# Minibinder design against a type I restriction-modification specificity domain

The target is a Methylococcaceae protein containing a type I restriction-modification DNA specificity domain, and the sequence shown may be only part of it.

Target sequence: MKLLKQIATIRAGHPFRGKIEEDPNGNARVIQMKDVDAERGVNWDSLVVTDLPGKKQPDWLKPGDLLFAARGNRNFALLLEEVPFDTVLSPHFFHLTVKREAKVLPGFLAWQVNQEPIQQYLQKSSHGSQVQAIGRQELENMALAIPPLEKQHAIVALNKTWQQQLRVMVALTDNMQRTMTGITRQLLRDN

The site runs along a target helix spanning E150 to Q165, flanked by helical residues around W111, the A145 to P148 loop and the N-terminal methionine. The binder, a 63-residue minibinder, meets it mainly with helices 1 and 3.

Starting design: MFEELKEIFEILSSDDDDDEDAREARRLLEKYRENPSPELLNEVFQALQRLILRSLDREERRQ

Predicted starting complex, target first:
Amino acid sequence: MKLLKQIATIRAGHPFRGKIEEDPNGNARVIQMKDVDAERGVNWDSLVVTDLPGKKQPDWLKPGDLLFAARGNRNFALLLEEVPFDTVLSPHFFHLTVKREAKVLPGFLAWQVNQEPIQQYLQKSSHGSQVQAIGRQELENMALAIPPLEKQHAIVALNKTWQQQLRVMVALTDNMQRTMTGITRQLLRDN
Amino acid sequence: MFEELKEIFEILSSDDDDDEDAREARRLLEKYRENPSPELLNEVFQALQRLILRSLDREERRQ
Repeated sequence: MKLLKQIATIRAGHPFRGKIEEDPNGNARVIQMKDVDAERGVNWDSLVVTDLPGKKQPDWLKPGDLLFAARGNRNFALLLEEVPFDTVLSPHFFHLTVKREAKVLPGFLAWQVNQEPIQQYLQKSSHGSQVQAIGRQELENMALAIPPLEKQHAIVALNKTWQQQLRVMVALTDNMQRTMTGITRQLLRDN
Repeated sequence: MFEELKEIFEILSSDDDDDEDAREARRLLEKYRENPSPELLNEVFQALQRLILRSLDREERRQ
């Protein structure tokens, strides 16, 4: 078992002071809780654009980083395979970057955080009855089982295959629902 | 699809030949090879997931 703080750097989301001011000519996009779904990922098209002033470089997200949703109705990790814009996280998230020496795949880390044993830990460690809030210390002390890299690759490959099969099944279900809606509309119109 | 799942299975089961979950996953993979179907694919996936979770539980106890 290794602790998350031994595997990854953990940074808080950008410390906004109050409401984020929208600026279409701004230098940054911001991921807020409303922009993220554990299953669908980041909605890159809905991100607010804002200006981050000052001399200090923002904590820019990079491909291969993870976000951890520390607040909300679920706590989860999401791998950022693509980061198409200069983007920061809101304070509801932690920014995770796997340490080079840790011999842990980012995709494996995201996968394991989202599994029931770790989710049970997060549920027990959170405050509040309806909104799960995870602090830095609870995140740092998360214990992970780290198998050899070969097994990590196999687990990630299986998860990718599964997600591809789920996407196919969802697409078929949506098509069936649209077909039934269209038939119902036609029947009501003809009457 | 079978060949990809078989490769994954062999990696996941490499350190325990007597594991009940490994035996079940092997059995389901063979059935899937003979008669590919969405139902058997789902069973194979679930068996491999159980094998993964048991393997991680054993890894936790070793470390």

All structures and binding outcomes here are predictions, with no experimental affinity data behind them. Each mutant is built on and compared with the working design, the best so far. Mutations always refer to the binder.

## 1. N42K, L48E, L56I

N42K with L48E and L56I is likely a major setback. In the starting design, binder L48 rests on target L158, L56 lies against target W111, A145 and P147, and N42 only grazes target W162. The mutant has no reliable modelled pose. Placing a carboxylate against a leucine is a plausible cause, though the mutations cannot be separated.

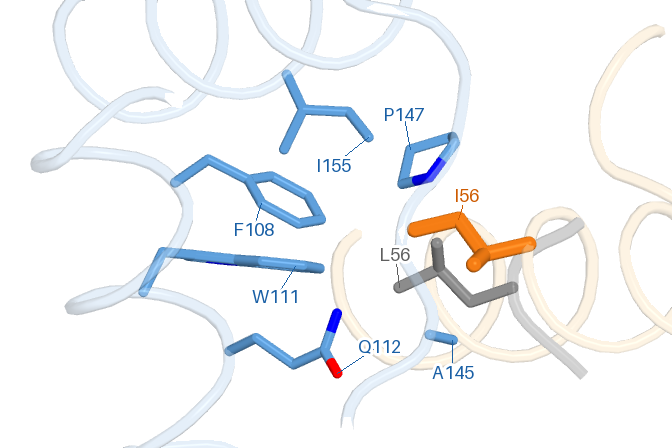
L56I near target W111, A145 and P147, with the old side chain gray, the new one orange and target residues blue. In every panel, a dashed line is a polar contact in that particular model; the text counts only contacts that most of the models share.

## 2. E4M, Q49I, Q63V

E4M with Q49I and Q63V is predicted to be unfavorable for binding. Binder M4 trades a hydrogen bond to target T161 for packing. I49 gives up the bond to target Q115 and merely brushes L158, while V63 still touches target M1 but cannot bond to its backbone. Binder F45 gains target Q165, yet the new packing apparently does not repay the lost polar contacts.

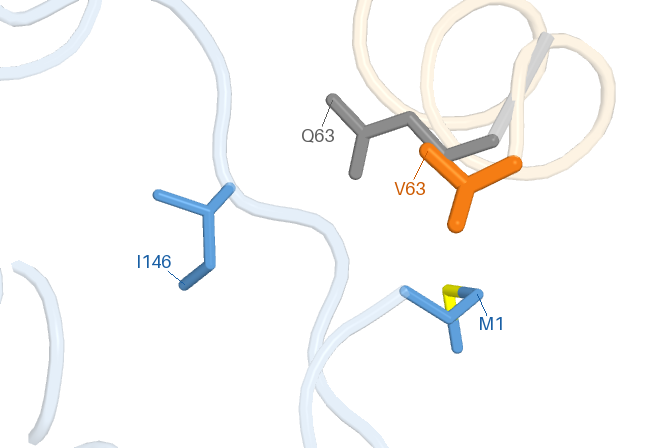
Q63V with target M1 and I146.

## 3. I8Y, Q49F, L56Q

With I8Y, Q49F and L56Q, the binder's predicted grip on the target loosens sharply. Binder I8 normally sits against target A154, A157 and L158, where tyrosine may be too bulky. Glutamine at 56 brings an amide to a largely nonpolar patch, and phenylalanine at 49 cannot keep the hydrogen bond to target Q115. No dependable pose emerges to test these explanations.

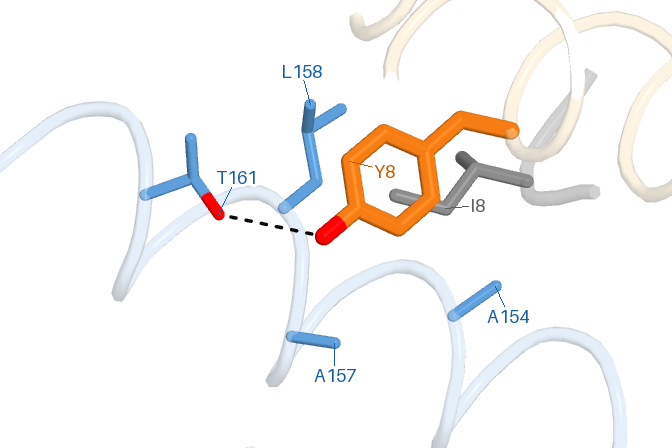
I8Y beside target A154, A157, L158 and T161.

## 4. L12W, L48E, I52R

The L12W, L48E, I52R mutant shows a large loss in computed affinity. The original side chains cover target A154 (from binder L12), L158 (from L48), and W111 and I155 (from I52). The model cannot place this mutant with confidence. Two new charges on a hydrophobic face are probably costly, and the tryptophan may add crowding.

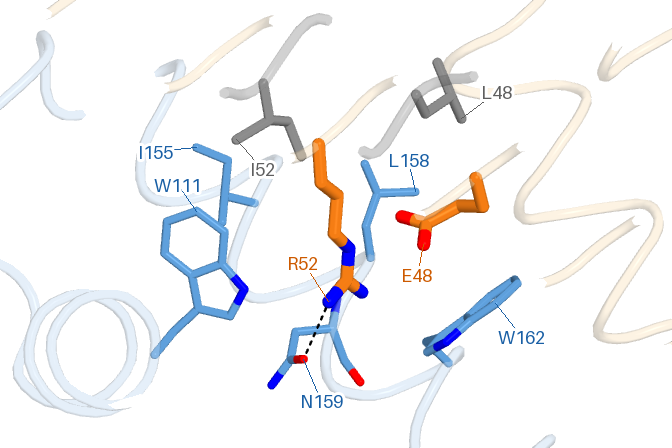
I52R and L48E with target W111, I155, L158 and W162.

## 5. E4Q, F45K, Q63D

Carrying E4Q, F45K and Q63D, the binder is expected to bind the target far less readily. Binder K45 keeps phenylalanine's contacts with target L158 and W162 and adds hydrogen bonds to Q165 and the T161 backbone. Binder Q4 loses its bond to T161, and D63 keeps only the backbone bond to target M1. Lysine's new bonds may be poor compensation for an aromatic ring.

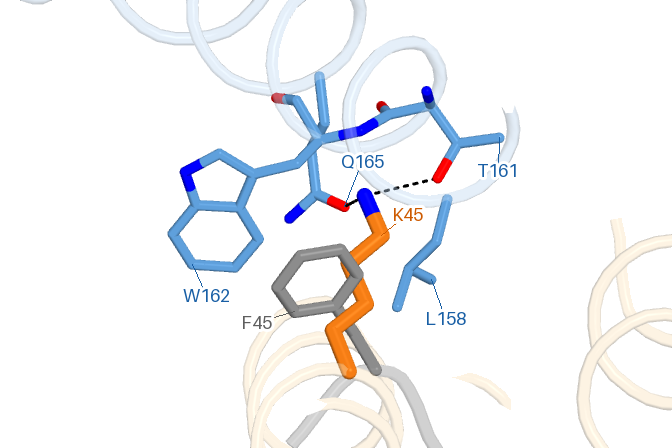
F45K among target L158, T161, W162 and Q165.

## 6. L41M, Q49Y, I52L

L41M with Q49Y and I52L likely disfavors complex formation strongly. Beforehand, binder L41 touches target Q165, Q49 bonds to target Q115, and I52 lies on target W111 and I155. Two of the swaps look conservative, yet no trustworthy pose results. Tyrosine and leucine, one helical turn apart, might compete for room, but the contacts do not settle the cause.

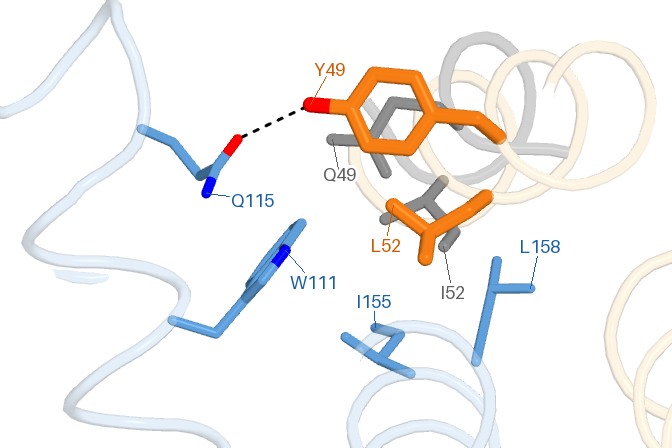
I52L and Q49Y near target W111, Q115, I155 and L158.

## 7. L5Y, E59R, E60V

L5Y with E59R and E60V is likely a severe setback. Binder Y5 gains packing on target L158 and T161, V60 moves from target M1 to A145, and L53 picks up target W111 and Q115. R59 stays on target P147 but brings a positive charge close to K151, which may repel it. Binder M1 and E4 also lose target T161, and S55 loses its hydrogen bond to K151.

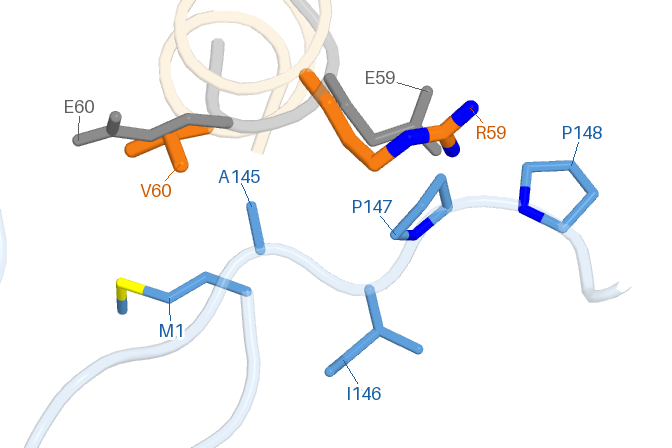
E59R and E60V with target M1 and the A145 to P148 loop.

## 8. F45V, L56K, E60D

F45V with L56K and E60D is predicted to be highly unfavorable for binding. Valine offers much less surface than binder F45 presents to target L158 and W162. Lysine puts a charge where L56 meets target W111 and P147, and aspartate shortens the side chain touching target M1. With no credible pose, weakened packing at both ends of helix 3 is only an inference.

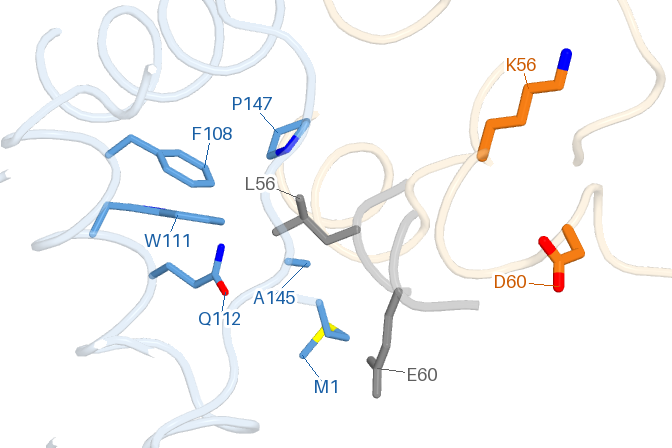
L56K and E60D, laid onto the working design's pose, with target M1, W111, A145 and P147.

## 9. I8V, L12I, D15T

The modelled grip of the I8V, L12I, D15T mutant loosens. Binder V8 keeps target A154 and L158 but no longer reaches A157, and I12 shifts from A154 to K151. T15 loses the salt bridge to target K151, although binder E59 forms one instead. Binder E4 also loses its bond to target T161, so the shorter side chains may seat helix 1 less well.

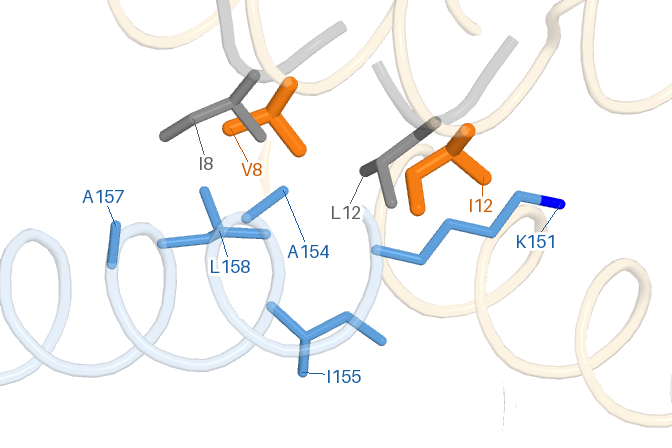
I8V and L12I along target K151, A154, A157 and L158.

## 10. D15F, L41A, F45L

The D15F, L41A, F45L mutant suffers a steep loss in predicted affinity. It removes the charge that pairs binder D15 with target K151, trims L41, which touches target Q165, and takes away the ring lying on target L158 and W162. Its placement is too uncertain to read new contacts from. Staying hydrophobic at 45 may not be enough, though either companion could be responsible.

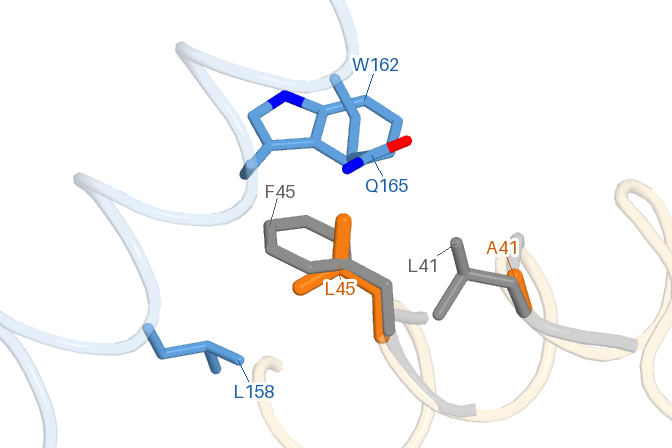
F45L and L41A, laid onto the working design's pose, with target L158, W162 and Q165.

## 11. I8E, L41M, Q63K

With I8E, L41M and Q63K, the binder is expected to engage the target much less readily. Binder E8 still touches target A154 and L158 but loses A157, and the nonpolar surface probably suits its charge poorly. M41 preserves the contact with target Q165. K63 only skims target M1, losing the backbone hydrogen bond, and binder E4 loses its bond to target T161.

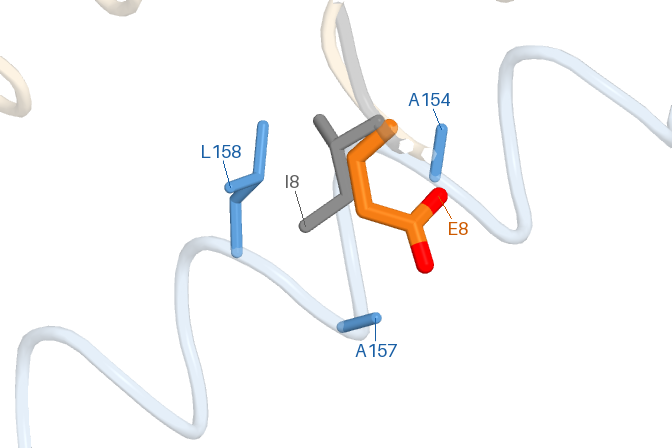
I8E against target A154, A157 and L158.

## 12. E4K, E59F, E60A

E4K with E59F and E60A likely favors complex formation. Binder F59 covers target I146 as well as P147, plausibly because a ring suits this nonpolar loop better than a carboxylate does. K4 packs against target T161 instead of bonding to it, and A60 keeps target M1. Binder M1 and F45 gain target Q165, while S55 and Q63 lose their hydrogen bonds.

Credit belongs to the set, and all three mutations enter the working design.

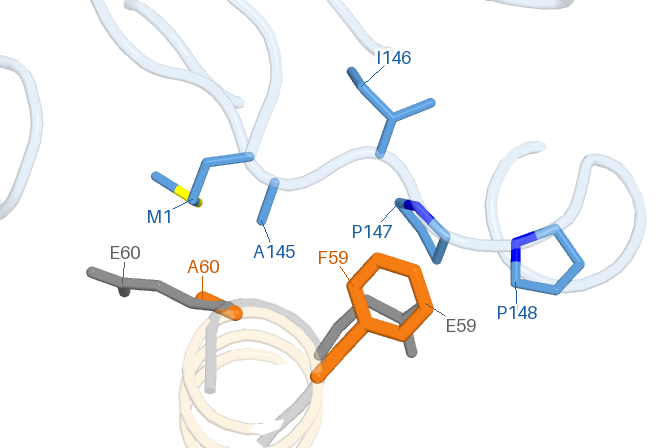
E59F and E60A beside target M1, I146, P147 and P148.

## 13. I11A, F45W, L53M

I11A with F45W and L53M is likely a setback. Binder A11 retains target E150 but lets go of K151 and A154. W45, despite its size, keeps target L158 and W162 while losing T161 and Q165. M53 moves from target W111 to P117, and the bond from binder Q49 to target Q115 disappears. Thinner coverage of the long target helix may explain the result.

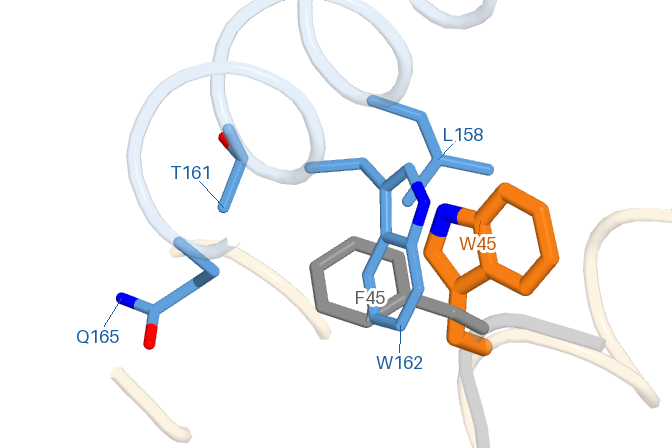
F45W with target L158, T161, W162 and Q165.

## 14. L40N, Q49F, R62Q

L40N with Q49F and R62Q is predicted to be neutral for binding. Binder positions 40 and 62 make no lasting target contact before or after. F49 exchanges the hydrogen bond to target Q115 for packing on W111, L158 and W162, and binder Q63 regains its bond to target M1. The exchange seems roughly even, suggesting that Q49F alone did not sink mutant 3. The working design is unchanged.

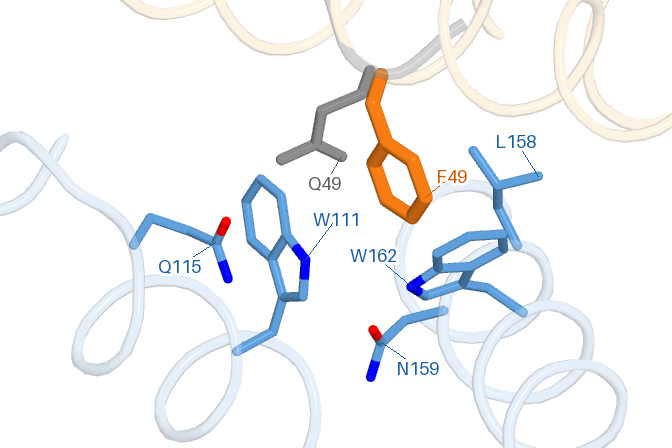
Q49F among target W111, Q115, L158 and W162.

## 15. S14D, Q49F, I52A

With S14D, Q49F and I52A, the predicted grip on the target tightens. Binder D14 turns a glancing contact with target K151 into a salt bridge. F49 again leaves target Q115 for W111, L158 and W162, now reaching N159 too, while A52 still touches target W111 and I155. Binder L12 gains target I155, L56 gains F108, and S55 bonds to K151 again, though I11 loses that lysine.

Since Q49F brought no gain in mutant 14, the salt bridge, the room freed by alanine, or both may make the difference. All three mutations are carried forward.

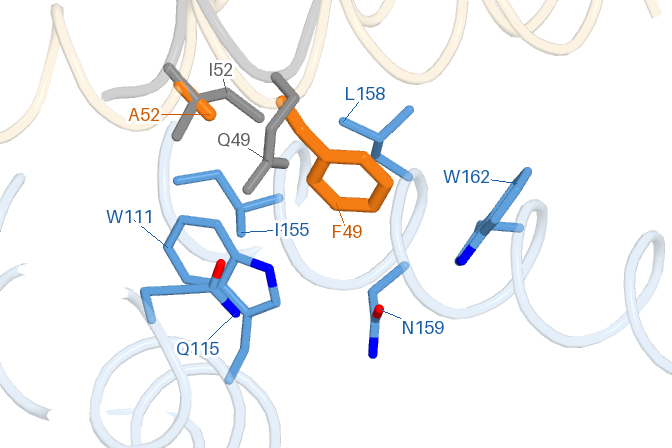
Q49F and I52A with target W111, I155, L158, N159 and W162.

## 16. F45I, F49L, L56E

The F45I, F49L, L56E mutant shows a large loss in modelled affinity. Binder I45 loses target L158 and Q165, and L49 keeps only L158. E56 hydrogen-bonds to target Q112 but loses A145 and sets a charge against F108, W111 and P147. Binder K4 and M1 lose contacts too. Smaller side chains at 45 and 49 and a partly buried carboxylate could each contribute.

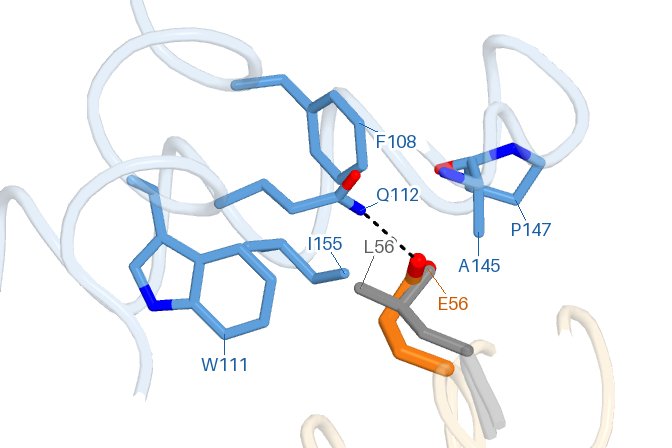
L56E with target F108, W111, Q112, A145 and P147.

## 17. E24D, S37T, F59W

Carrying E24D, S37T and F59W, the binder is expected to bind the target about as before. Binder positions 24 and 37 remain without steady target contacts. W59 keeps phenylalanine's hold on target I146, P147 and P148 and adds A145. The loop seems to accept either ring with no clear benefit from the larger one, and the working design keeps F59.

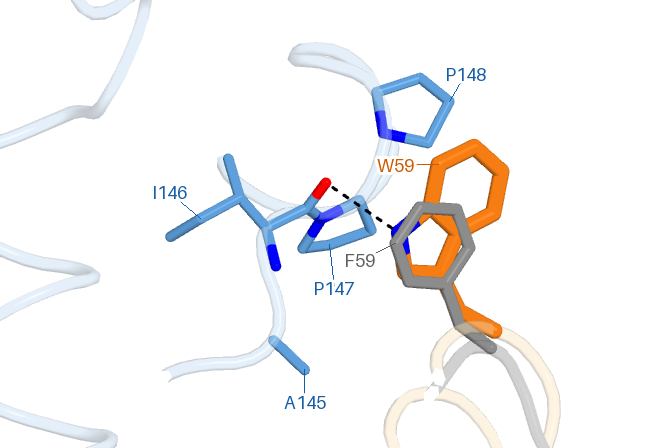
F59W against target A145, I146, P147 and P148.

## 18. F45R, F49L, A60E

F45R with F49L and A60E likely disfavors complex formation. Binder R45 keeps phenylalanine's packing partners and adds hydrogen bonds to target T161 and Q165. L49, however, holds only target W111, while E60 touches target M1 as alanine did. Binder M1, K4 and L56 each lose a contact. As in mutant 5, added hydrogen bonds at 45 accompany a predicted loss, here perhaps partly owing to the missing ring at 49.

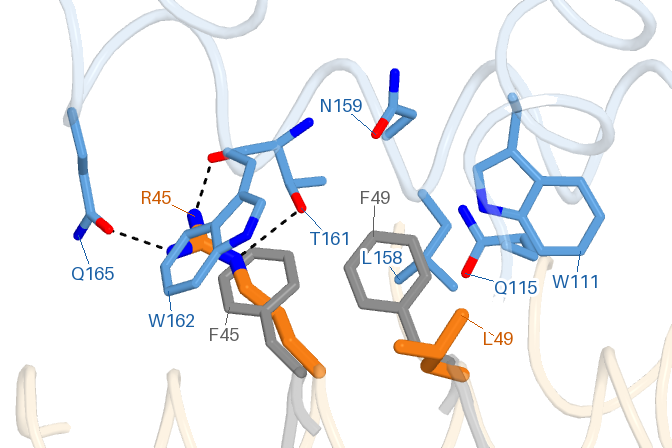
F45R and F49L with target W111, L158, T161, W162 and Q165.

## The final design and what the target wants

The best design is mutant 15, which carries E4K, S14D, Q49F, I52A, E59F and E60A. It is predicted to bind far better than the starting design, with a confidently modelled interface.

Final design: MFEKLKEIFEILSDDDDDDEDAREARRLLEKYRENPSPELLNEVFQALFRLALRSLDRFARRQ

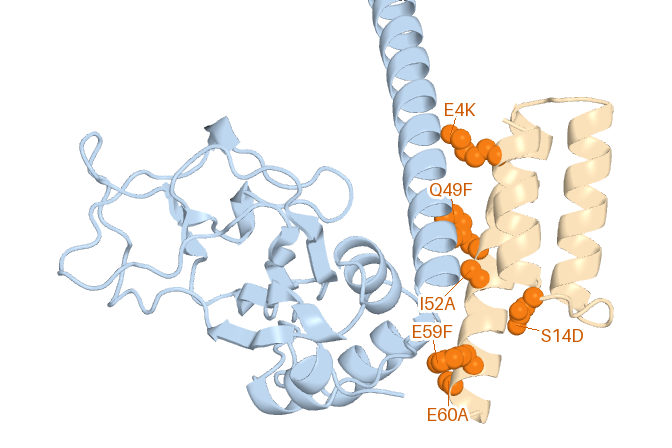
The final complex, with the target pale blue, the binder pale orange and side chains that differ from the start as orange spheres.

The predictions favor a continuous hydrophobic face on binder helix 3. Phenylalanines at 45 and 49 share target L158 and W162, with L48 alongside. A small residue at 52 fits against target W111 and I155, leucine at 56 spans F108, W111 and P147, and an aromatic ring at 59 covers the I146 to P148 loop.

On helix 1, they favor I8, I11 and L12 along the target helix around A154. Just beyond, an acidic side chain, D14 in the final design, pairs with target K151, which also bonds to binder S55.

They argue against charges at binder 8, 45, 48, 52 and 56, a positive charge near target K151, and trading packing for hydrogen bonds at 45 or 56. Every mutant that replaces I8, F45 or L56 fares worse. Because mutations always come in groups, these recurring patterns are firmer guidance than any single substitution.